Side-chain recognition in an antibody against CcdA

A glutamate projects from a helix of the cytochrome c biogenesis protein CcdA, from the Parcubacteria group, into the heavy-chain loops of a designed antibody Fv. All structures and binding outcomes here are predicted, and none is measured.

Target sequence: MVSLYITCKNLEEGEKIGEAVMNIRAAGCINMFPTQSVWRNDETDSLEKHEEVVLIVKTLESKVQEIEDLVRKVGSYKAPCIASLTVSRINREYKEWLGRVVV

Starting antibody: VH: EVQLVQSGAEVKKPGASVKVSCKASGYDFEVFNIHWVRQAPGQGLEWIGYIPLIIGKPTYRRKFQGRVTMTADTSTSTVYMELSSLRSEDTAVYYCARYPSLFEKEKEDYWGQGTLVTVSS VL: DVQVTQSPSSLSASVGDRVTITCRSSQSVKEYRGKAPFSWYLHKPGKAPQLLIYEASSRASGVPDRFSGSGSGTDFTLTISSLQPEDFATYYCQQEELGLYTFGQGTKVEIK

Predicted complex (target, then binder):
Amino acid sequence: MVSLYITCKNLEEGEKIGEAVMNIRAAGCINMFPTQSVWRNDETDSLEKHEEVVLIVKTLESKVQEIEDLVRKVGSYKAPCIASLTVSRINREYKEWLGRVVV
Amino acid sequence: EVQLVQSGAEVKKPGASVKVSCKASGYDFEVFNIHWVRQAPGQGLEWIGYIPLIIGKPTYRRKFQGRVTMTADTSTSTVYMELSSLRSEDTAVYYCARYPSLFEKEKEDYWGQGTLVTVSS
Amino acid sequence: DVQVTQSPSSLSASVGDRVTITCRSSQSVKEYRGKAPFSWYLHKPGKAPQLLIYEASSRASGVPDRFSGSGSGTDFTLTISSLQPEDFATYYCQQEELGLYTFGQGTKVEIK
């Protein structure tokens, strides 16, 4: 099992990504929540603060590339954050469920 | 407004192929799947398969494996279903459909108008 | 392969009648967070199918509240509490399992 940490522009964009991921049965669950981000504008060397949305996508290692590709297609960011977080341990019933629903 | 517009009726001989188009408008085409469903005369609805537009890798009912091919052209927002080795039993009205969004407020399906395919000697 | 058996195949009813249509799946329908992937459709000749019920019991947008769905496991039911003239049609259930969709055979509701 892996969790993908994805940032995107706003809730509407997060919903489109979530719809696309779930429509190909690539994840068992997606958590979405608003956040504030501080990031460096590499053209001006200044710090910027923006409101964003985070997606946590519960999936299998075998789906990571497919989800990354769809985030690039659906999302608005030129260089989106798409980070694969290895889950070292998870309860058995959740792991088994995830393996049944992800295809 | 969401619309699915299908190509016109087709008459084919046994052994030929038919390719039905479904042009989508009014929504973000690549985010959704398109399903294909048919109804033969005097019969019920039969699900054929679907294509996720984001990856272009269809899933087919086993009965149709090897005879059906679903493709898409994202530049024209059009899905195609091709059925080969036609038999008289393939005479039916063929529908494309988009199922309801997870996130849109309105929980509504959208269907094309149907395409009659007649297979006769 | 999942098989879905729908009954009755047809029925005759009068305006105002309560109508019940059932579907039985060959396998117990798995729920996801209390929501079963089981739907009901209405189909009239010359028109495309129309979604009535999704997730076993949720009405689609614009569907009158006289339509209700229920069920779990292998047995699912569509109920029309008071049949209206526009409700004479063929009704289909549909189950989704792991990306494969299966319709029942249909139930034709005819005017008595």

Numbering runs sequentially along each chain, making that glutamate target Glu19. The first and third heavy-chain loops surround it, while the second rests on target Ile24, Glu66, Leu70 and Lys73. Each round alters the incumbent, the best design so far, and swaps are carried forward only if they improve on it.

Round one swaps heavy-chain Val31 to Ile and Ile54 to Phe. The valine lies against target Lys16 and Glu19, the original isoleucine against Leu70 and Lys73. The antibody is predicted to hold on about as tightly as the incumbent, which stays. The larger side chains reach target Ala20 and Asp69 respectively, but a backbone hydrogen bond to Lys73 disappears, so gains and losses may cancel.

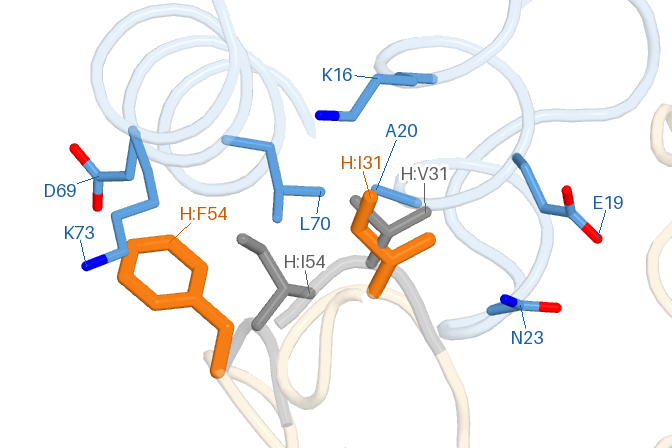
Heavy-chain Val31 to Ile and Ile54 to Phe near target Glu19 and Lys73, with old side chains gray, new ones orange and target residues blue. Each close-up shows one of several predicted models, with close polar atoms joined by dashes; a bond that most other predictions lack is treated as absent in the text.

Round two swaps heavy-chain Ser101 to Thr and Phe103 to Leu in the third loop. The serine hydrogen-bonds to target Glu19, and the ring covers Glu15, Glu19 and Met32. This variant is modelled as a far weaker binder. No reliable bound structure emerges, so contacts cannot explain the loss.

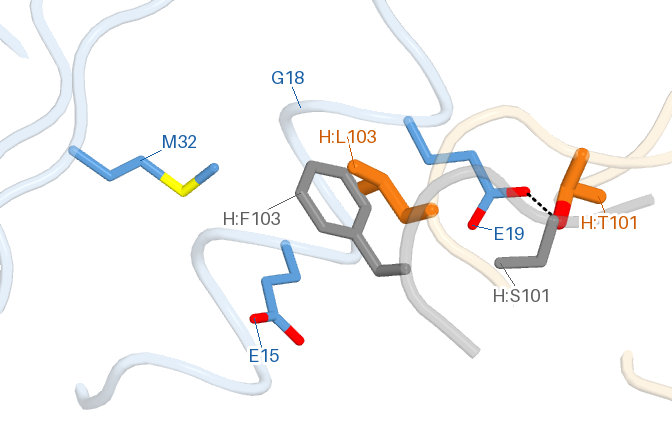
Heavy-chain Ser101 to Thr and Phe103 to Leu, with target Glu15, Glu19 and Met32.

Round three swaps heavy-chain Leu102 to Lys. The leucine touches target Glu19 and Met22, and its backbone hydrogen-bonds to the glutamate. Predicted engagement wanes sharply. The model cannot place the antibody with confidence; this spot may need a nonpolar side chain despite the neighboring acid.

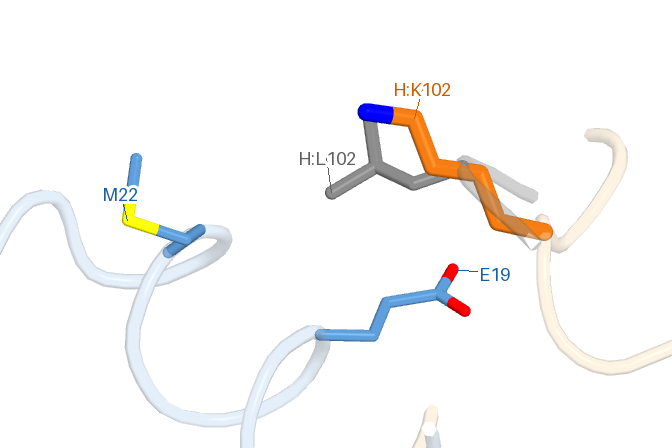
Heavy-chain Leu102 to Lys, with target Glu19 and Met22.

Round four swaps heavy-chain Glu30 to Leu and Ile54 to Val. The glutamate grazes target Lys73, while the isoleucine rests on that lysine and Leu70. The antibody is expected to hold on more tightly and becomes the incumbent. Contacts hardly change, leaving the gain unexplained and neither swap singled out.

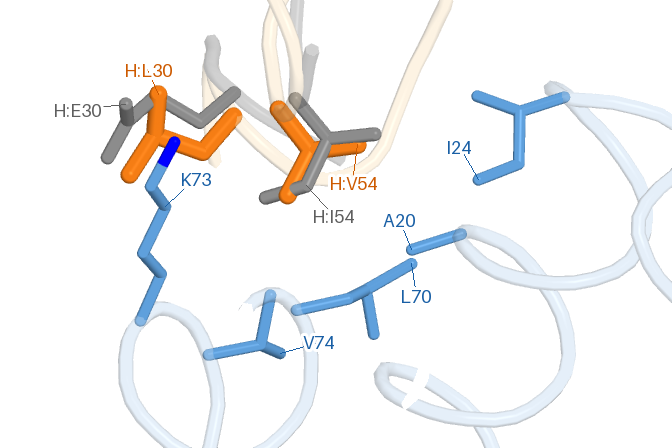
Heavy-chain Glu30 to Leu and Ile54 to Val, with target Leu70 and Lys73.

Round five swaps heavy-chain Pro52 to Tyr, where the second loop meets target Ile24. The result is a far weaker predicted binder. It has no dependable bound structure, but losing proline may disturb the loop's shape or fit.

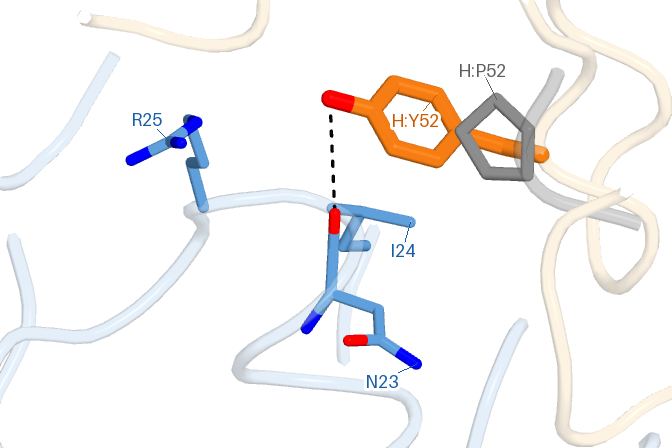
Heavy-chain Pro52 to Tyr, with target Asn23, Ile24 and Arg25.

Round six swaps heavy-chain Phe32 to Arg and light-chain Leu98 to Phe. The old residues contact target Glu19 and Val103 respectively. Computed engagement falls steeply. The arginine forms a salt bridge with target Glu19, but the new ring only brushes Arg25 and Arg100, and heavy-chain Val31 and Val54 lose some packing. The ion pair apparently cannot repay those losses.

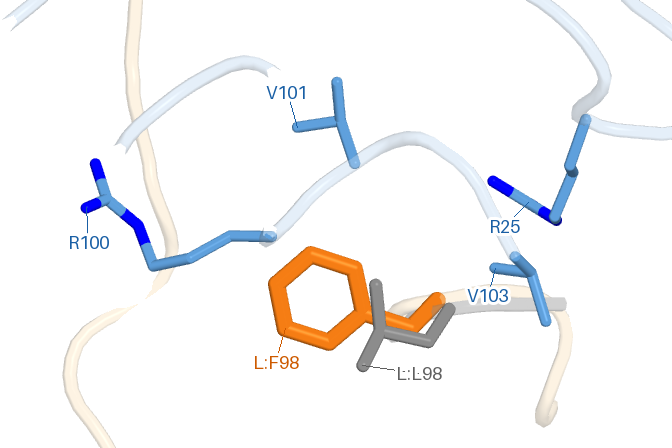
Light-chain Leu98 to Phe, with target Arg25, Arg100 and Val103.

Round seven swaps heavy-chain Val31 to Tyr and Pro52 to Ala. The valine touches target Lys16 and Glu19 and bonds through its backbone to Asn23; the proline meets Ile24. The predicted hold is much looser than the incumbent's. Alanine still reaches target Ile24, but tyrosine keeps only Lys16, and heavy-chain Phe32 leaves target Glu19, suggesting an unseated first loop.

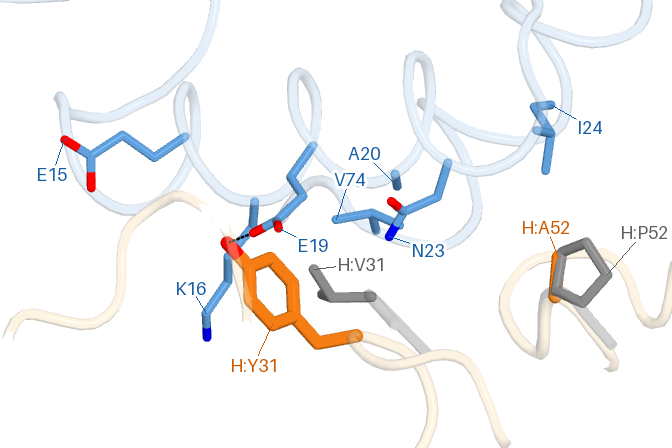
Heavy-chain Val31 to Tyr and Pro52 to Ala, with target Lys16, Glu19 and Ile24.

Round eight swaps heavy-chain Val54 to Phe and Lys57 to Arg. The valine sits on target Leu70 and Lys73, and the antibody's lysine skims target Glu66. The variant is computed to be a weaker binder. Arginine pairs with target Glu66 but approaches positively charged Lys63, and the backbone bond to Lys73 again vanishes. Either cost could contribute.

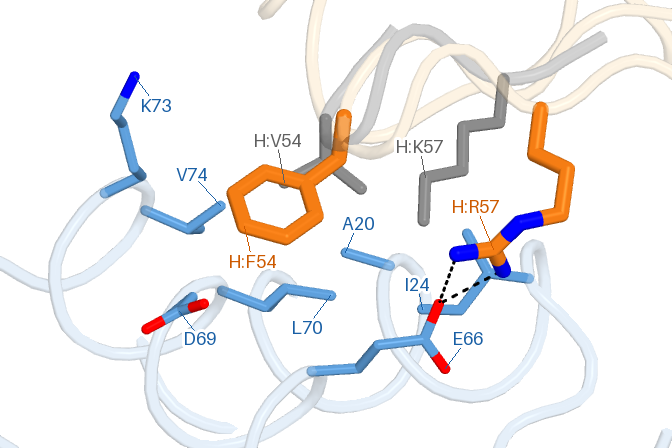
Heavy-chain Val54 to Phe and Lys57 to Arg, with target Glu66, Leu70 and Lys73.

Round nine swaps heavy-chain Phe103 to Lys, replacing the ring over target Glu15, Glu19 and Met32. Modelled engagement wanes greatly. Lysine finds a salt bridge to target Glu12 but abandons Glu19 and Met32, so covering that patch probably matters more than matching nearby charge.

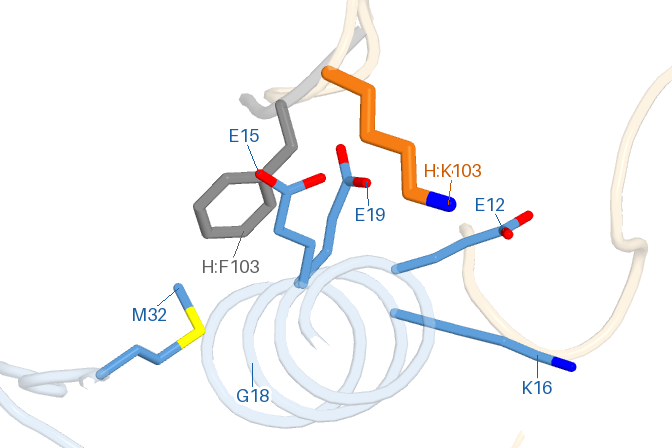
Heavy-chain Phe103 to Lys, with target Glu12, Glu15, Glu19 and Met32.

Round ten swaps heavy-chain Asn33 to Leu and Pro52 to Phe. The asparagine hydrogen-bonds to the backbone of target Asn23, beside the proline's partner, Ile24. The antibody is predicted to hold on far more loosely. The ring adds contacts with target Ala20 and Leu70, but leucine cannot make the hydrogen bond, and heavy-chain Ile55 loses its packing. Those losses plausibly outweigh the extra nonpolar contact.

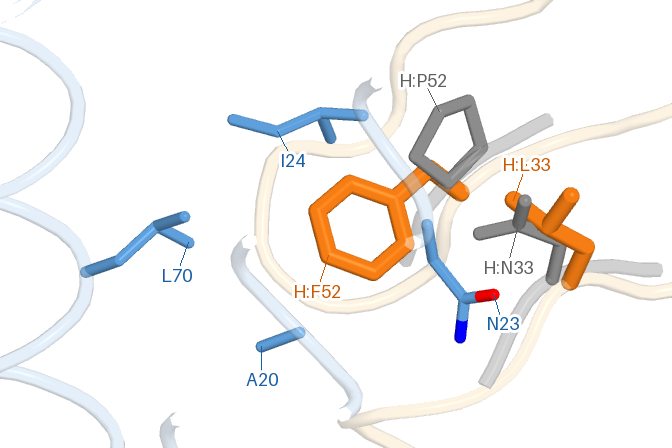
Heavy-chain Asn33 to Leu and Pro52 to Phe, with target Asn23, Ile24 and Leu70.

Round eleven swaps heavy-chain Pro100 to Arg, at a third-loop position in glancing contact with target Glu19. This variant is a stronger predicted binder and becomes the incumbent. The contact remains marginal and does not explain why; a freer backbone or longer-range attraction to the target's glutamates might.

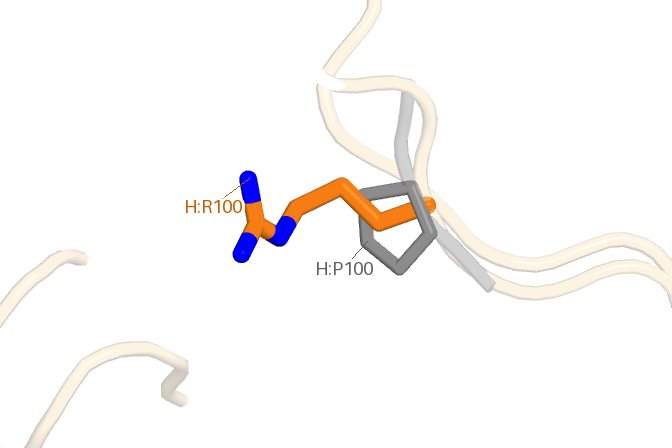
Heavy-chain Pro100 to Arg, with no target residue near enough to draw.

Round twelve swaps heavy-chain Tyr50 to Asp and Ser101 to His. The tyrosine brushes target Asn23 and Arg25, and the serine bonds to Glu19. Predicted engagement drops sharply. Histidine preserves that bond, but aspartate finds no lasting partner, and heavy-chain Phe32 and Asn33 lose packing. The cost may lie in disturbing the first loop.

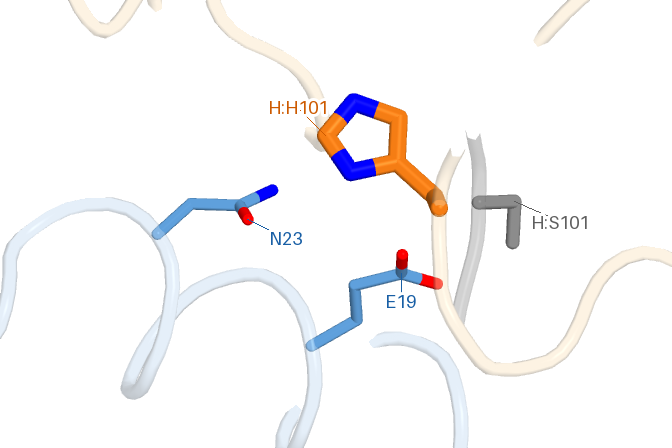
Heavy-chain Ser101 to His, with target Glu19 and Asn23.

Round thirteen swaps heavy-chain Leu30 to Phe and Arg100 to Lys. The old residues lightly touch target Lys73 and Glu19 respectively. The modelled hold is looser than the incumbent's. The ring now grazes target Val74 and the lysine Glu19, contacts too faint to account for the decline.

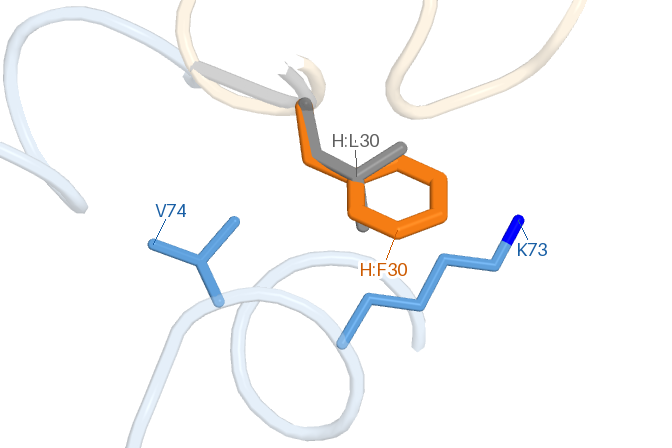
Heavy-chain Leu30 to Phe, with target Lys73 and Val74.

Round fourteen swaps heavy-chain Ile55 to Asp and Ser101 to Arg. The isoleucine lies against target Ile24 and Glu66, while the serine bonds to Glu19. The variant is expected to be a weaker binder. Arginine forms a salt bridge with target Glu19, but heavy-chain Val31 and Phe32 lose their packing there, and aspartate sits near target Glu66. Crowding and charge repulsion are both plausible causes.

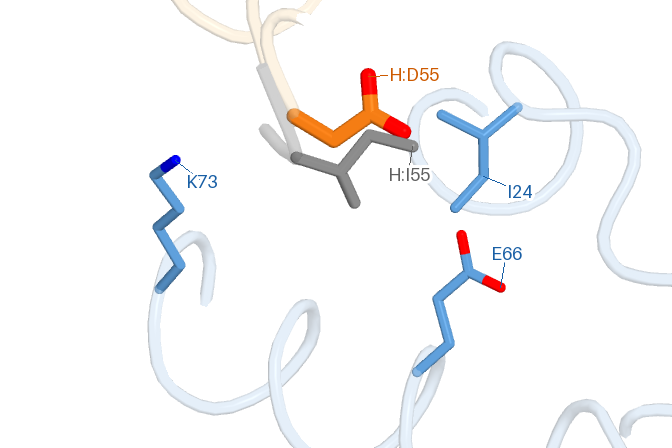
Heavy-chain Ile55 to Asp, with target Ile24, Glu66 and Lys73.

Round fifteen swaps heavy-chain Phe103 to Met, again over target Glu15, Glu19 and Met32. Computed engagement persists essentially unchanged, and the incumbent keeps its phenylalanine. Methionine covers target Gly18, Glu19 and Met32, suggesting that a long, flexible nonpolar chain can stand in for the ring.

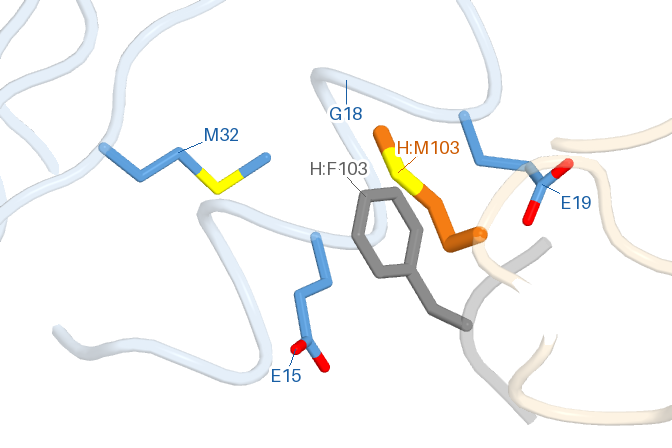
Heavy-chain Phe103 to Met, with target Gly18, Glu19 and Met32.

Round sixteen swaps heavy-chain Leu53 to Pro and Ile55 to Asn. The leucine has no regular target partner, and the isoleucine touches target Ile24 and Glu66. The antibody is predicted to hold on more tightly, and both swaps are kept. Asparagine hydrogen-bonds to target Glu66, while proline, also without a partner, may stiffen the loop. Their contributions cannot be separated.

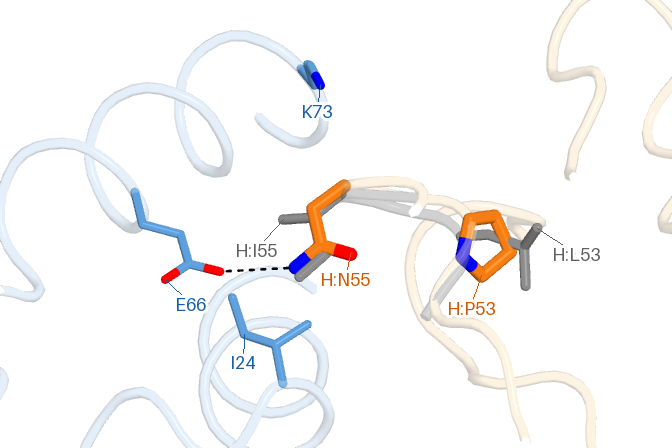
Heavy-chain Leu53 to Pro and Ile55 to Asn, with target Ile24, Glu66 and Lys73.

This incumbent is the best design overall, with predicted binding far stronger than the starting antibody's. It carries heavy-chain Leu30, Pro53, Val54, Asn55 and Arg100.

Final antibody: VH: EVQLVQSGAEVKKPGASVKVSCKASGYDFLVFNIHWVRQAPGQGLEWIGYIPPVNGKPTYRRKFQGRVTMTADTSTSTVYMELSSLRSEDTAVYYCARYRSLFEKEKEDYWGQGTLVTVSS VL: DVQVTQSPSSLSASVGDRVTITCRSSQSVKEYRGKAPFSWYLHKPGKAPQLLIYEASSRASGVPDRFSGSGSGTDFTLTISSLQPEDFATYYCQQEELGLYTFGQGTKVEIK

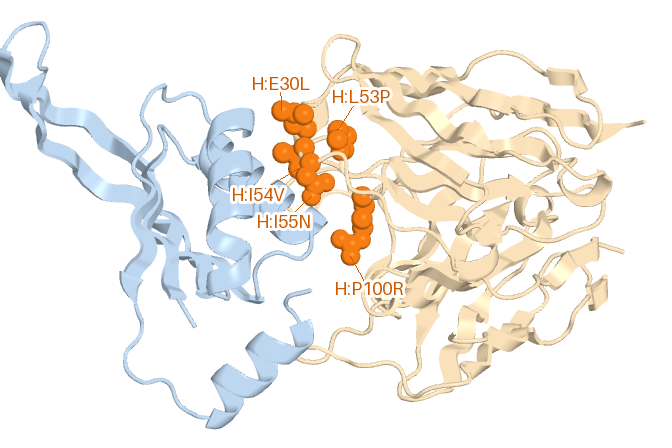
The final complex, with target pale blue, antibody pale orange and side chains that differ from the start as orange spheres.

The predictions favor surrounding target Glu19 with uncharged groups: hydrogen bonds from heavy-chain Ser101 and the Leu102 backbone, and packing from heavy-chain Val31, Phe32 and Phe103, the last replaceable by methionine. They favor heavy-chain Asn33 bonded to target Asn23, heavy-chain Pro52 against target Ile24, and a compact aliphatic residue at heavy-chain 54 that keeps its backbone bond to target Lys73. Salt bridges join heavy-chain Asp28 to target Lys16 and light-chain Glu96 to target Arg25.

Heavy-chain Arg100 is favored on its own, whereas heavy-chain Leu30 with Val54, and Pro53 with Asn55, are supported only as pairs. The predictions disfavor lysine at heavy-chain 102 or 103, and every tested variant that replaces heavy-chain Pro52, enlarges heavy-chain Ser101 or sets an acid beside target Glu66. They also weigh against gaining a salt bridge at the expense of the packing around target Glu19.